The target is a DUF385 domain-containing protein from a Deltaproteobacteria bacterium, possibly one domain of a longer chain.

Target sequence: MRIQSLLYATLNPPMRALLRSPFHRIASASLCLISYRGRRSGRPFTTPLSFMREGKIVRLLSSHETRWWLNFMDGPVEVEVEIAREIFHGRAVTVLEDGERLREGVRTFLTAVPRDAMIYGIKLNRERRPREEDIASAAGHVVLVEIELQE

The binder is a minibinder of 80 residues, built as three helices with an acidic tail.

Starting design: SSSERSSSIERILFRLLYLIVEHLMPLVDFNDDDKSRRKIKRYLRILFSAMKRGGTGVETMFAILVQLIQVLRDDDDDDD

In silico complex, binder last:
């Protein structure tokens, strides 16, 4: 038995349950559930993630060391986004390559969710905005997913 | 009141999360042979550091926990 699998099975279901419960408000301002089918197996997955929303665009950050965003590399891919127990349908794409889209997405995300900056080694300036030199340095180890929600 | 109940729930969740992280650190240290261990250990140290920092809310700890969940995931669909 792998400790990694045991930890996942112990941690993921309670987070899903919390976000689907009457107590979701503890976390639902900046955590959502994304549901999608695995790119190889077609198996359904539902996973909690940090998000921010700008109009019909939902943005999520992750690390190159995680794997969930690989499912949207050949995007757009249809997904469901559950925010504060409300389900939205959308199309997800992964933005991996360093460029204006990645850096603007990171800047926009961490301006809206500055508490997540420490996860990526990105410091905030006096205005609580991510430092640009740190965004540039982080481009090699962060990944952005953008989900366009359907109207 | 619902405000006091929410604060009490947050304290309980913080304590449970702290105990989980505290017990996970030795297990990761003992499994010292691969790339997966190093990345898991990094996220656990970030989480532990955030828990020691004053003013850190439960929302920040859940955000770090969510990233850890994604690092822990070991699924064929996520390969490549």
């Amino acid at each position: 038995m792998r400790i990694q699998s045991l930890l996942y099975a112990t941690l993921n279901p309670p987070m899903r349950a919390l976000l689907r419960s009457p107590f979701h408000r503890i976390a639902s301002a900046s955590l959502c559930l994304i549901s999608y089918r695995g790119r190889r197996s077609g198996r359904p997955f539902t996973t909690p993630l940090s998000f921010m929303r700008e109009g019909k665009i939902v943005r999520l950050l992750s690390s190159h060391e995680t794997r969930w965003w690989l499912n949207f590399m050949d995007g757009p891919v249809e997904v469901e986004v559950e925010i504060a127990r409300e389900i939205f349908h959308g199309r997800a794409v992964t933005v991996l390559e360093d460029g204006e889209r990645l850096r603007e997405g990171v800047r926009t995300f961490l301006t809206a969710v500055p508490r997540d900056a420490m996860i990526y080694g990105i410091k905030l300036n006096r205005e609580r905005r991510p430092r640009e030199e740190d965004i540039a340095s982080a481009a090699g180890h962060v990944v952005l997913v953008e989900i366009e929600l359907q109207e | 009141s619902s405000s006091e109940r929410s604060s009490s729930i947050e304290r309980i969740l913080f304590r449970l999360l702290y105990l989980i992280v505290e017990h996970l650190m030795p297990l990761v240290d003992f499994n010292d042979d691969d790339k997966s261990r190093r990345k898991i250990k990094r996220y656990l140290r970030i989480l532990f550091s955030a828990m020691k920092r004053g003013g850190t809310g439960v929302e920040t700890m859940f955000a770090i926990l969510v990233q850890l969940i994604q690092v822990l995931r070991d699924d064929d669909d996520d390969d490549d």

The starting design lays its third helix across the middle of the site. On that helix F62 fills a greasy pocket formed by the target's M15, L18, I26, A27 and L31, while L65, I69 and L72 continue the nonpolar contact along the target's helices towards L11, Y8, L7 and Q4. V66 sits against L31, P48 and L49, and Q67 and Q70 hydrogen-bond to the strands and loops beside them. Helix 1 adds leucines against I3 and L7. Helix 2 brings K39 and R42 to the target's E65. The tail, rich in aspartate, lies among target arginines including R2, R40 and R43.

All the structures and all the outcomes below are computed from modelled interfaces, not measured in experiments, so whether any design really binds is unknown. Each design is compared with the parent sequence, meaning the best one so far.

## Design 1: L65->F, V71->A, D77->E

This design edits two positions in helix 3, L65->F and V71->A, and one in the tail, D77->E. There is no predicted gain or loss to speak of, and the parent sequence stays as it is. L65 touches the target's L11 and M15; F65 keeps only L11. Position 71 is at the margin of the interface with either residue. In the tail, D77 hydrogen-bonds to S41 and rests against G38 and F45, whereas E77 only grazes R40. Binder residues V28 and D32 pick up contacts near I3 and R2, which may offset what is lost.

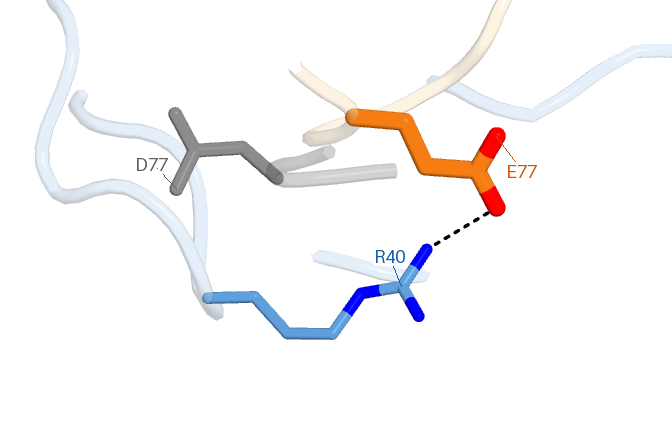
Edit D77->E, with the old side chain in gray, the new one in orange and the target's R40 in blue. Dashes in these pictures mark polar contacts in a single prediction; the description keeps to bonds found in a majority of the models.

## Design 2: E59->R, F62->R, Q70->Y

All three edits, E59->R, F62->R and Q70->Y, fall on helix 3. The result is a large predicted loss, and the parent sequence is kept. In the parent, E59 lies against the target's R115, F62 fills the pocket around M15 and I26, and Q70 hydrogen-bonds to T47 and the backbone of P48. The model no longer places the edited binder reliably, so its new contacts can't be read. A likely reason is charge: R62 would put a cation into a nonpolar pocket, and R59 would face another arginine. The share of each edit is unknown.

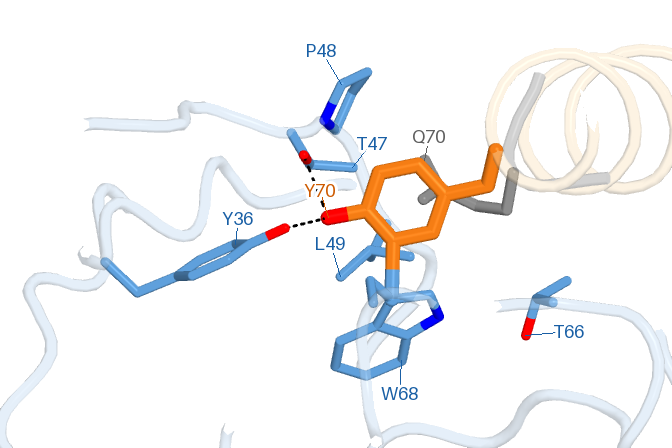
Edit Q70->Y beside the target's Y36, T47, P48, L49, T66 and W68.

## Design 3: A50->K, I64->M, V66->L

Here A50->K changes helix 2, while I64->M and V66->L change helix 3. Again the predicted loss is large, and the parent sequence carries on unchanged. A50 sits against the target's M118, I64 against I119, and V66 against L31, P48 and L49. With the edits the binder has no dependable placement, so the contacts can't say which change matters most. K50 probably fits poorly, since it sets a charge where a small nonpolar residue meets a methionine.

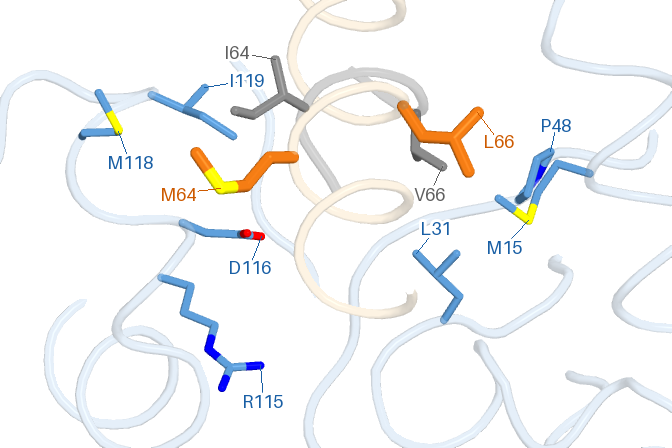
Edits V66->L and I64->M beside the target's M15, L31, P48, R115, D116, M118 and I119.

## Design 4: I46->Y, V71->N, D77->Q

The edits are I46->Y in helix 2, V71->N in helix 3 and D77->Q in the tail. They bring a predicted loss, so the parent sequence remains. Y46 gains a firmer contact with the target's M118 than I46 has, and N71 stays as marginal as V71. The visible cost is in the tail, where D77's hydrogen bonds to S41 give way to loose contacts around F45 and W68. Elsewhere, R42 loses its salt bridge with E65, though K39 forms one. The missing charge at 77 may contribute, as several target arginines lie nearby.

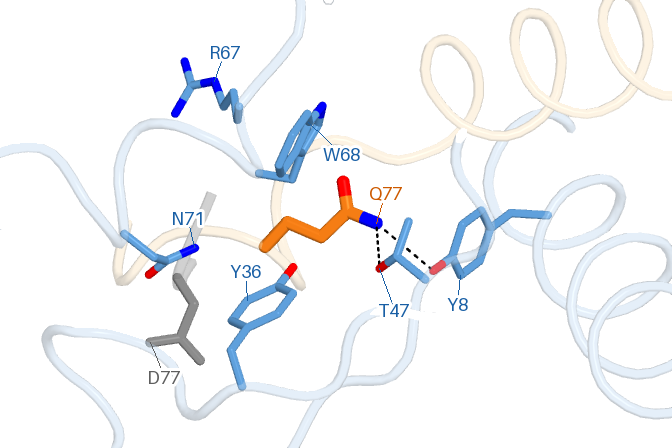
Edit D77->Q beside the target's Y8, Y36, T47, R67, W68 and N71.

## Design 5: L24->K, L27->F, Q70->L

Two edits fall on helix 1, L24->K and L27->F, and one on helix 3, Q70->L. Together they give a predicted loss, and the parent sequence holds its place. The binder shifts on the target. K24 and F27 both lose steady contact, where the leucines had touched L7 and I3. L70 still lies against T47, L49, T66 and W68, but the hydrogen bonds to T47 and the P48 backbone are gone. Leucine cannot replace them because its side chain is nonpolar, which is a plausible part of the loss.

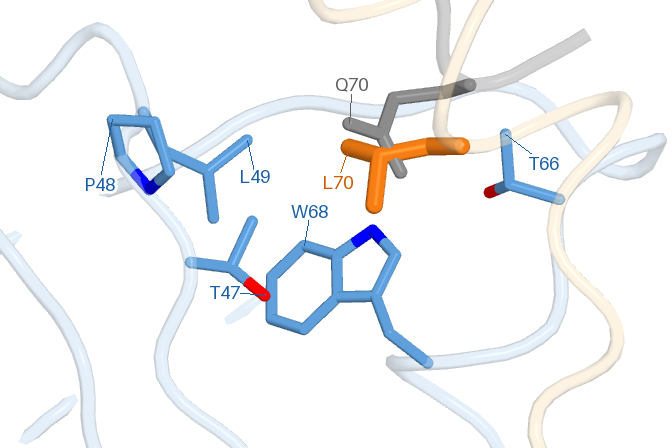
Edit Q70->L beside the target's T47, P48, L49, T66 and W68.

## Design 6: N31->K, R42->N, D78->R

This design carries N31->K in the loop after helix 1, R42->N in helix 2 and D78->R in the tail. The outcome is a predicted loss; the parent sequence is still the one to edit. N31 only grazes the target's I3, and K31 finds nothing steady. R42 gives up its salt bridge with E65, since N42 has no charge to offer. D78 loses its contact with R67 and its hydrogen bond to N71, and R78 reaches R40 only through its own backbone. Giving up the charge pairing with E65 probably hurts, but the edits are not separated.

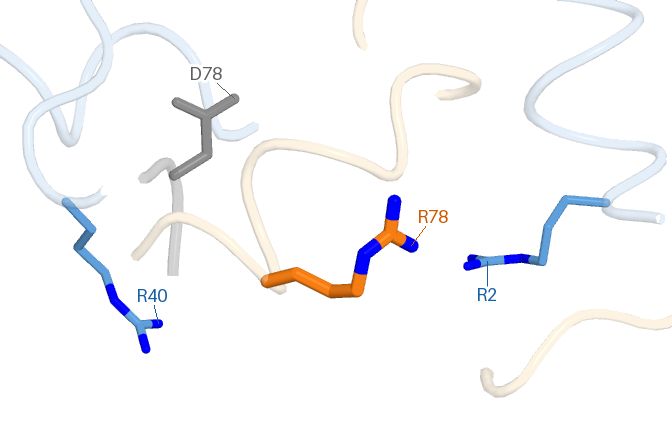
Edit D78->R beside the target's R2 and R40.

## Design 7: Y43->T, L72->M, D80->E

One edit falls in each of three regions: Y43->T in helix 2, L72->M in helix 3 and D80->E at the tail's end. A predicted loss follows, and the parent sequence stays. Y43 hydrogen-bonds to the target's S63, while the smaller T43 has no steady contact. L72 touches Q4, L7 and Y8; M72 keeps only L7. D80 has a salt bridge with R40, and E80 merely brushes R43, although the charge is the same. Each site gives up something, and the loss may be their sum.

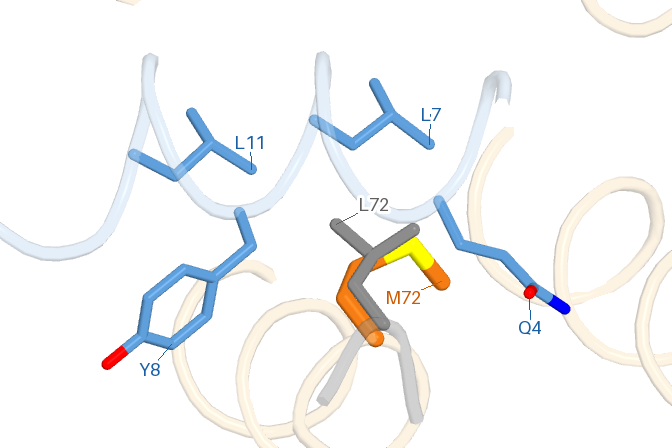
Edit L72->M beside the target's Q4, L7, Y8 and L11.

## Design 8: A50->I, F62->Y, R73->S

The edits are A50->I in helix 2, F62->Y in helix 3 and R73->S just after it. This is a predicted loss, and the parent sequence goes forward unedited. I50 keeps the contact with the target's M118. Y62 stays against I26, A27 and L31 but leaves M15 and L18, perhaps because its hydroxyl group suits a nonpolar pocket less well. S73 still touches Y8, yet it is too short to keep R73's contact with F45 and hydrogen bond to Y36. New contacts from E10, D75 and D76 do not make up the difference.

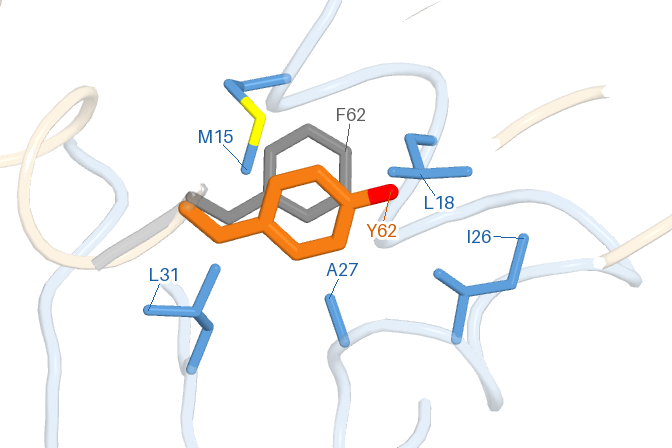
Edit F62->Y beside the target's M15, L18, I26, A27 and L31.

## Design 9: V66->M, R73->L, D80->V

V66->M lies in helix 3, R73->L just beyond it and D80->V at the very end. The predicted loss is large, leaving the parent sequence in place. V66 rests on the target's L31, P48 and L49, R73 hydrogen-bonds to Y36, and D80 pairs with R40. None of the replacements can be placed with confidence. What is certain is that L73 has no polar group to offer Y36 and V80 no charge to offer R40, so lost polar contacts are a reasonable guess.

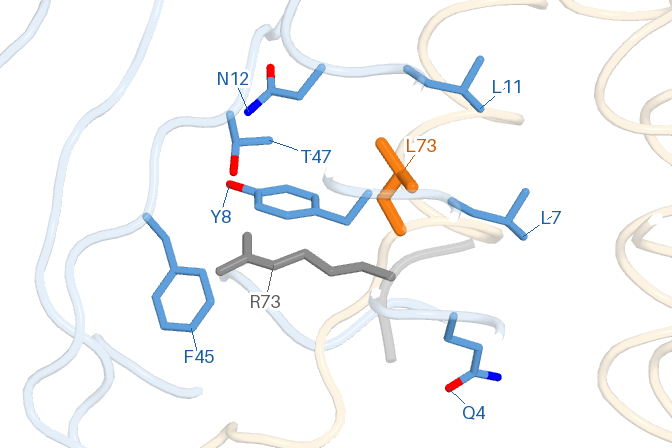
Edit R73->L beside the target's Q4, L7, Y8, L11, N12, F45 and T47.

## Design 10: E59->S, Q70->N, R73->F

E59->S and Q70->N sit on helix 3, and R73->F follows it. They result in a predicted loss, and the parent sequence is retained. The contacts at stake are E59 with the target's R115, Q70 with T47, P48 and W68, and R73 with Y8, F45 and Y36. The modelled placement is too uncertain to show what replaces them. N70 is polar like glutamine but shorter, so it may not reach the same partners. F73 cannot hydrogen-bond through its side chain.

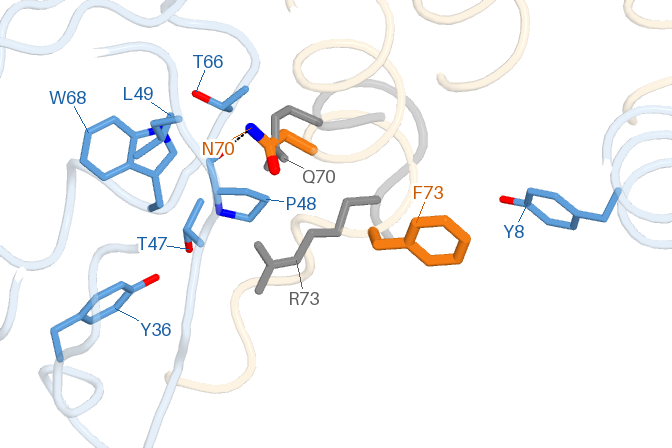
Edits Q70->N and R73->F beside the target's Y8, Y36, T47, P48, L49, T66 and W68.

## Design 11: R42->N, Q67->H, Q70->W

R42->N is in helix 2, and Q67->H and Q70->W are in helix 3. Their combination takes a large predicted loss, so the parent sequence stands. R42 pairs with the target's E65. Q67 hydrogen-bonds to Y120 and to the backbone of L61, and Q70 to T47 and the backbone of P48. No trustworthy placement remains to compare with these. W70 is much bulkier than glutamine and may crowd the site, but the blame can't be divided among the three.

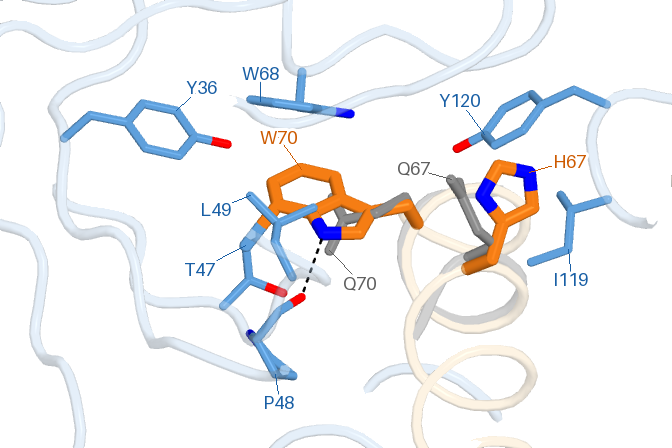
Edits Q70->W and Q67->H beside the target's Y36, T47, P48, L49, W68, I119 and Y120.

## Design 12: V66->A, Q67->H, R73->Q

This design pairs V66->A and Q67->H in helix 3 with R73->Q just after it. It shows a predicted gain and becomes the new parent sequence. A66 touches less than V66 did, keeping the target's P48 but not L31 or L49. H67 gives up the bonds to L61 and Y120, hydrogen-bonds to S63 instead, and lies against S62, I119 and Y120. Q73 keeps Y8, F45 and the hydrogen bond to Y36, and adds one to T47. That extra polar contact is a plausible source of the gain, though the three edits are not tested apart.

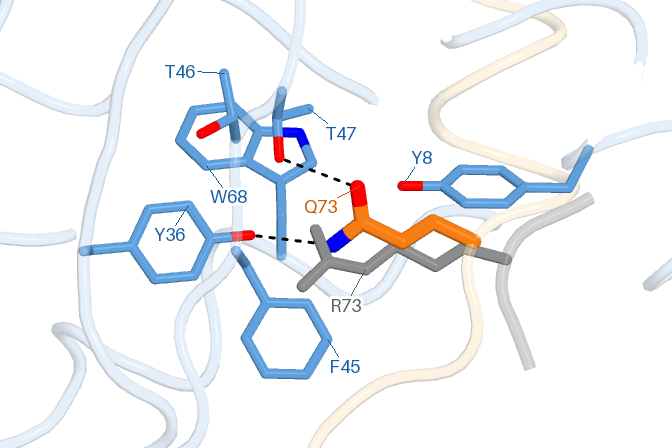
Edit R73->Q beside the target's Y8, Y36, F45, T46, T47 and W68.

## Design 13: L65->H, A66->L, L72->K

Three helix 3 positions change against the new parent sequence: L65->H, A66->L and L72->K. A large predicted loss results, and the parent sequence is unchanged. L65 and L72 are nonpolar contacts, to the target's L11 and M15 and to Q4, L7 and Y8, while A66 lies against P48. The edited binder can't be placed reliably. Polar H65 and charged K72 are poor matches for a greasy surface, which probably accounts for some of the loss.

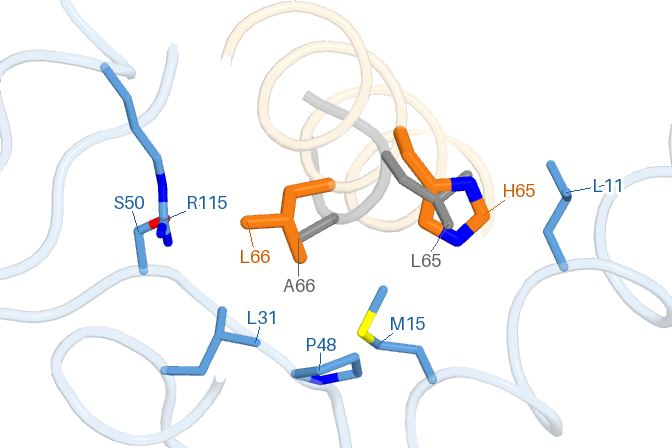
Edits A66->L and L65->H beside the target's L11, M15, L31, P48, S50 and R115.

## Design 14: E59->K, L68->Q, D76->N

E59->K and L68->Q are in helix 3, and D76->N is in the tail. The predicted loss is large once more, and the parent sequence stays put. In this parent, E59 forms a salt bridge with the target's R115, L68 touches L11, and D76 hydrogen-bonds to S41 and to the backbone of R39, R40 and S41. After the edits there is no confident placement to inspect. K59 would set like charges together at R115, a likely penalty, while N76 drops a negative charge among arginines.

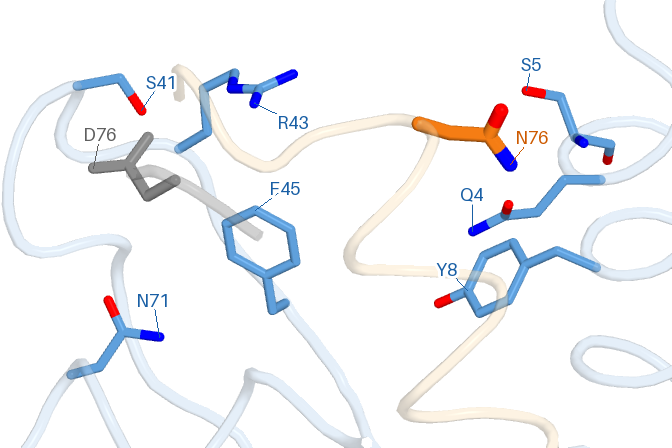
Edit D76->N beside the target's Q4, S5, Y8, S41, R43, F45 and N71.

## Design 15: L24->W, Q70->R, D76->R

The edits are L24->W in helix 1, Q70->R in helix 3 and D76->R in the tail. The design has a predicted loss, and the parent sequence survives. W24 actually touches more of the target, at I3, L6, L7 and T10. R70 hydrogen-bonds to T47 but loses the bonds to S62, W68 and the P48 backbone. R76 gives up D76's whole set of hydrogen bonds and ends near R43, a like charge. That repulsion is the clearest suspect. L65 also loses L11 and M15.

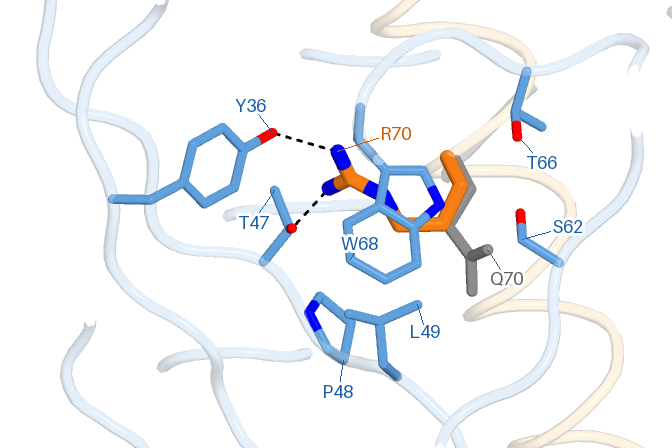
Edit Q70->R beside the target's Y36, T47, P48, L49, S62, T66 and W68.

## Design 16: S2->F, Y43->R, T60->D

One edit falls on each helix: S2->F, Y43->R and T60->D. The outcome is a large predicted gain, and this design becomes the parent sequence. Neither S2 nor F2 has steady contact with the target. Y43's hydrogen bond to E65 is replaced by R43's bond to H141 and a contact with I119. T60 only grazes R115 and M118, whereas D60 forms a salt bridge with R115. This pairing of opposite charges probably helps, although K39 and R42 lose their own links to E65, and the edits are not isolated.

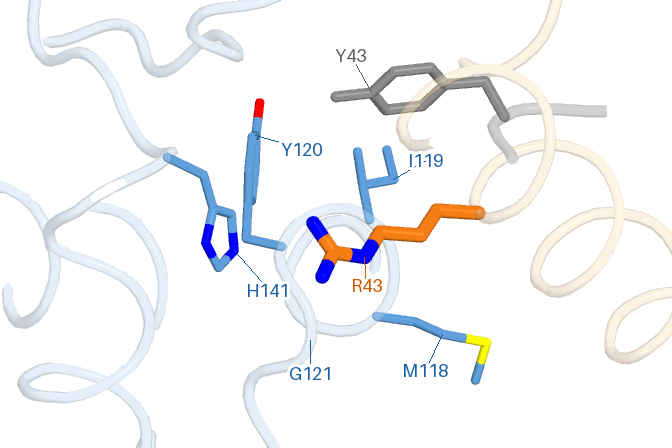
Edit Y43->R beside the target's M118, I119, Y120, G121 and H141.

## Design 17: N31->F, L72->M, D78->E

N31->F lies in the loop after helix 1, L72->M in helix 3 and D78->E in the tail. This gives a large predicted loss, and the parent sequence is kept. F31 touches the target's I3, Q4 and L7 but loses the backbone hydrogen bond N31 makes to Q4. M72 trades Q4 for L11, and E78 just brushes R40 and S41. Nearby, K39 now sits close to R67, a like charge. These changes look modest, and the contacts don't explain the size of the loss.

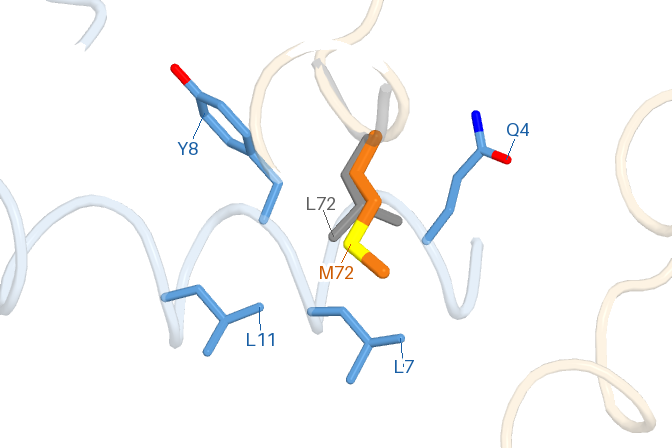
Edit L72->M beside the target's Q4, L7, Y8 and L11.

## Where it ends up

The best design overall is Design 16, which carries V66->A, Q67->H, R73->Q, S2->F, Y43->R and T60->D. It is a large predicted gain over the starting design.

Final sequence: SFSERSSSIERILFRLLYLIVEHLMPLVDFNDDDKSRRKIKRRLRILFSAMKRGGTGVEDMFAILAHLIQVLQDDDDDDD

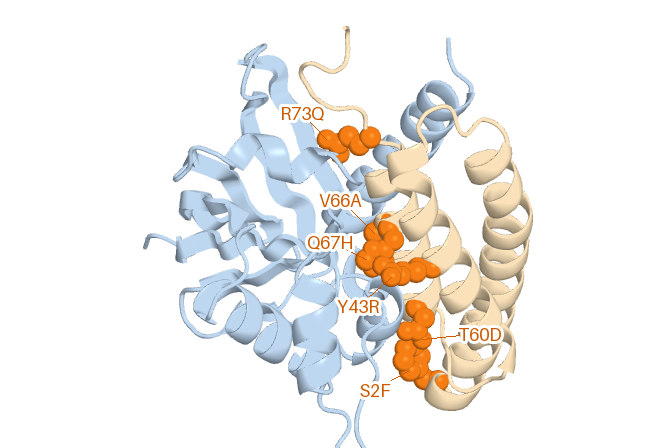
The whole final complex, with the target in pale blue, the binder in pale orange and the side chains that differ from the start as orange spheres.

## What this target wants from a binder

The predictions favor a nonpolar ridge on helix 3. F62 belongs in the pocket of M15, L18, I26 and A27, and both tyrosine and arginine there come with losses. L65, I69 and L72 cover M15, L11, Y8 and L7. Phenylalanine at 65 appears tolerable, but histidine at 65, and methionine or lysine at 72, appear only in losing designs. At 66, small alanine is in the winning line, while leucine and methionine occur only in large losses.

Beside that ridge, polar side chains of the right length are favored. Q70 serves S62 and W68, and every replacement tried there sits in a losing design. Q73 reaches Y36 and T47, where serine, leucine and phenylalanine did not help. H67 is less certain, since it appears in both a loss and a gain.

Charge should oppose the target's. Acids at 59 or 60 suit R115, and the aspartates at 74 to 77 suit the arginines around R39 to R43 and R2. It is best to avoid putting positive charge at 59 or 76. On helix 2, R43 towards H141 is part of the largest gain, and A50 is best left uncharged against M118. Because the edits were always made in groups, these remain leanings, not proven rules.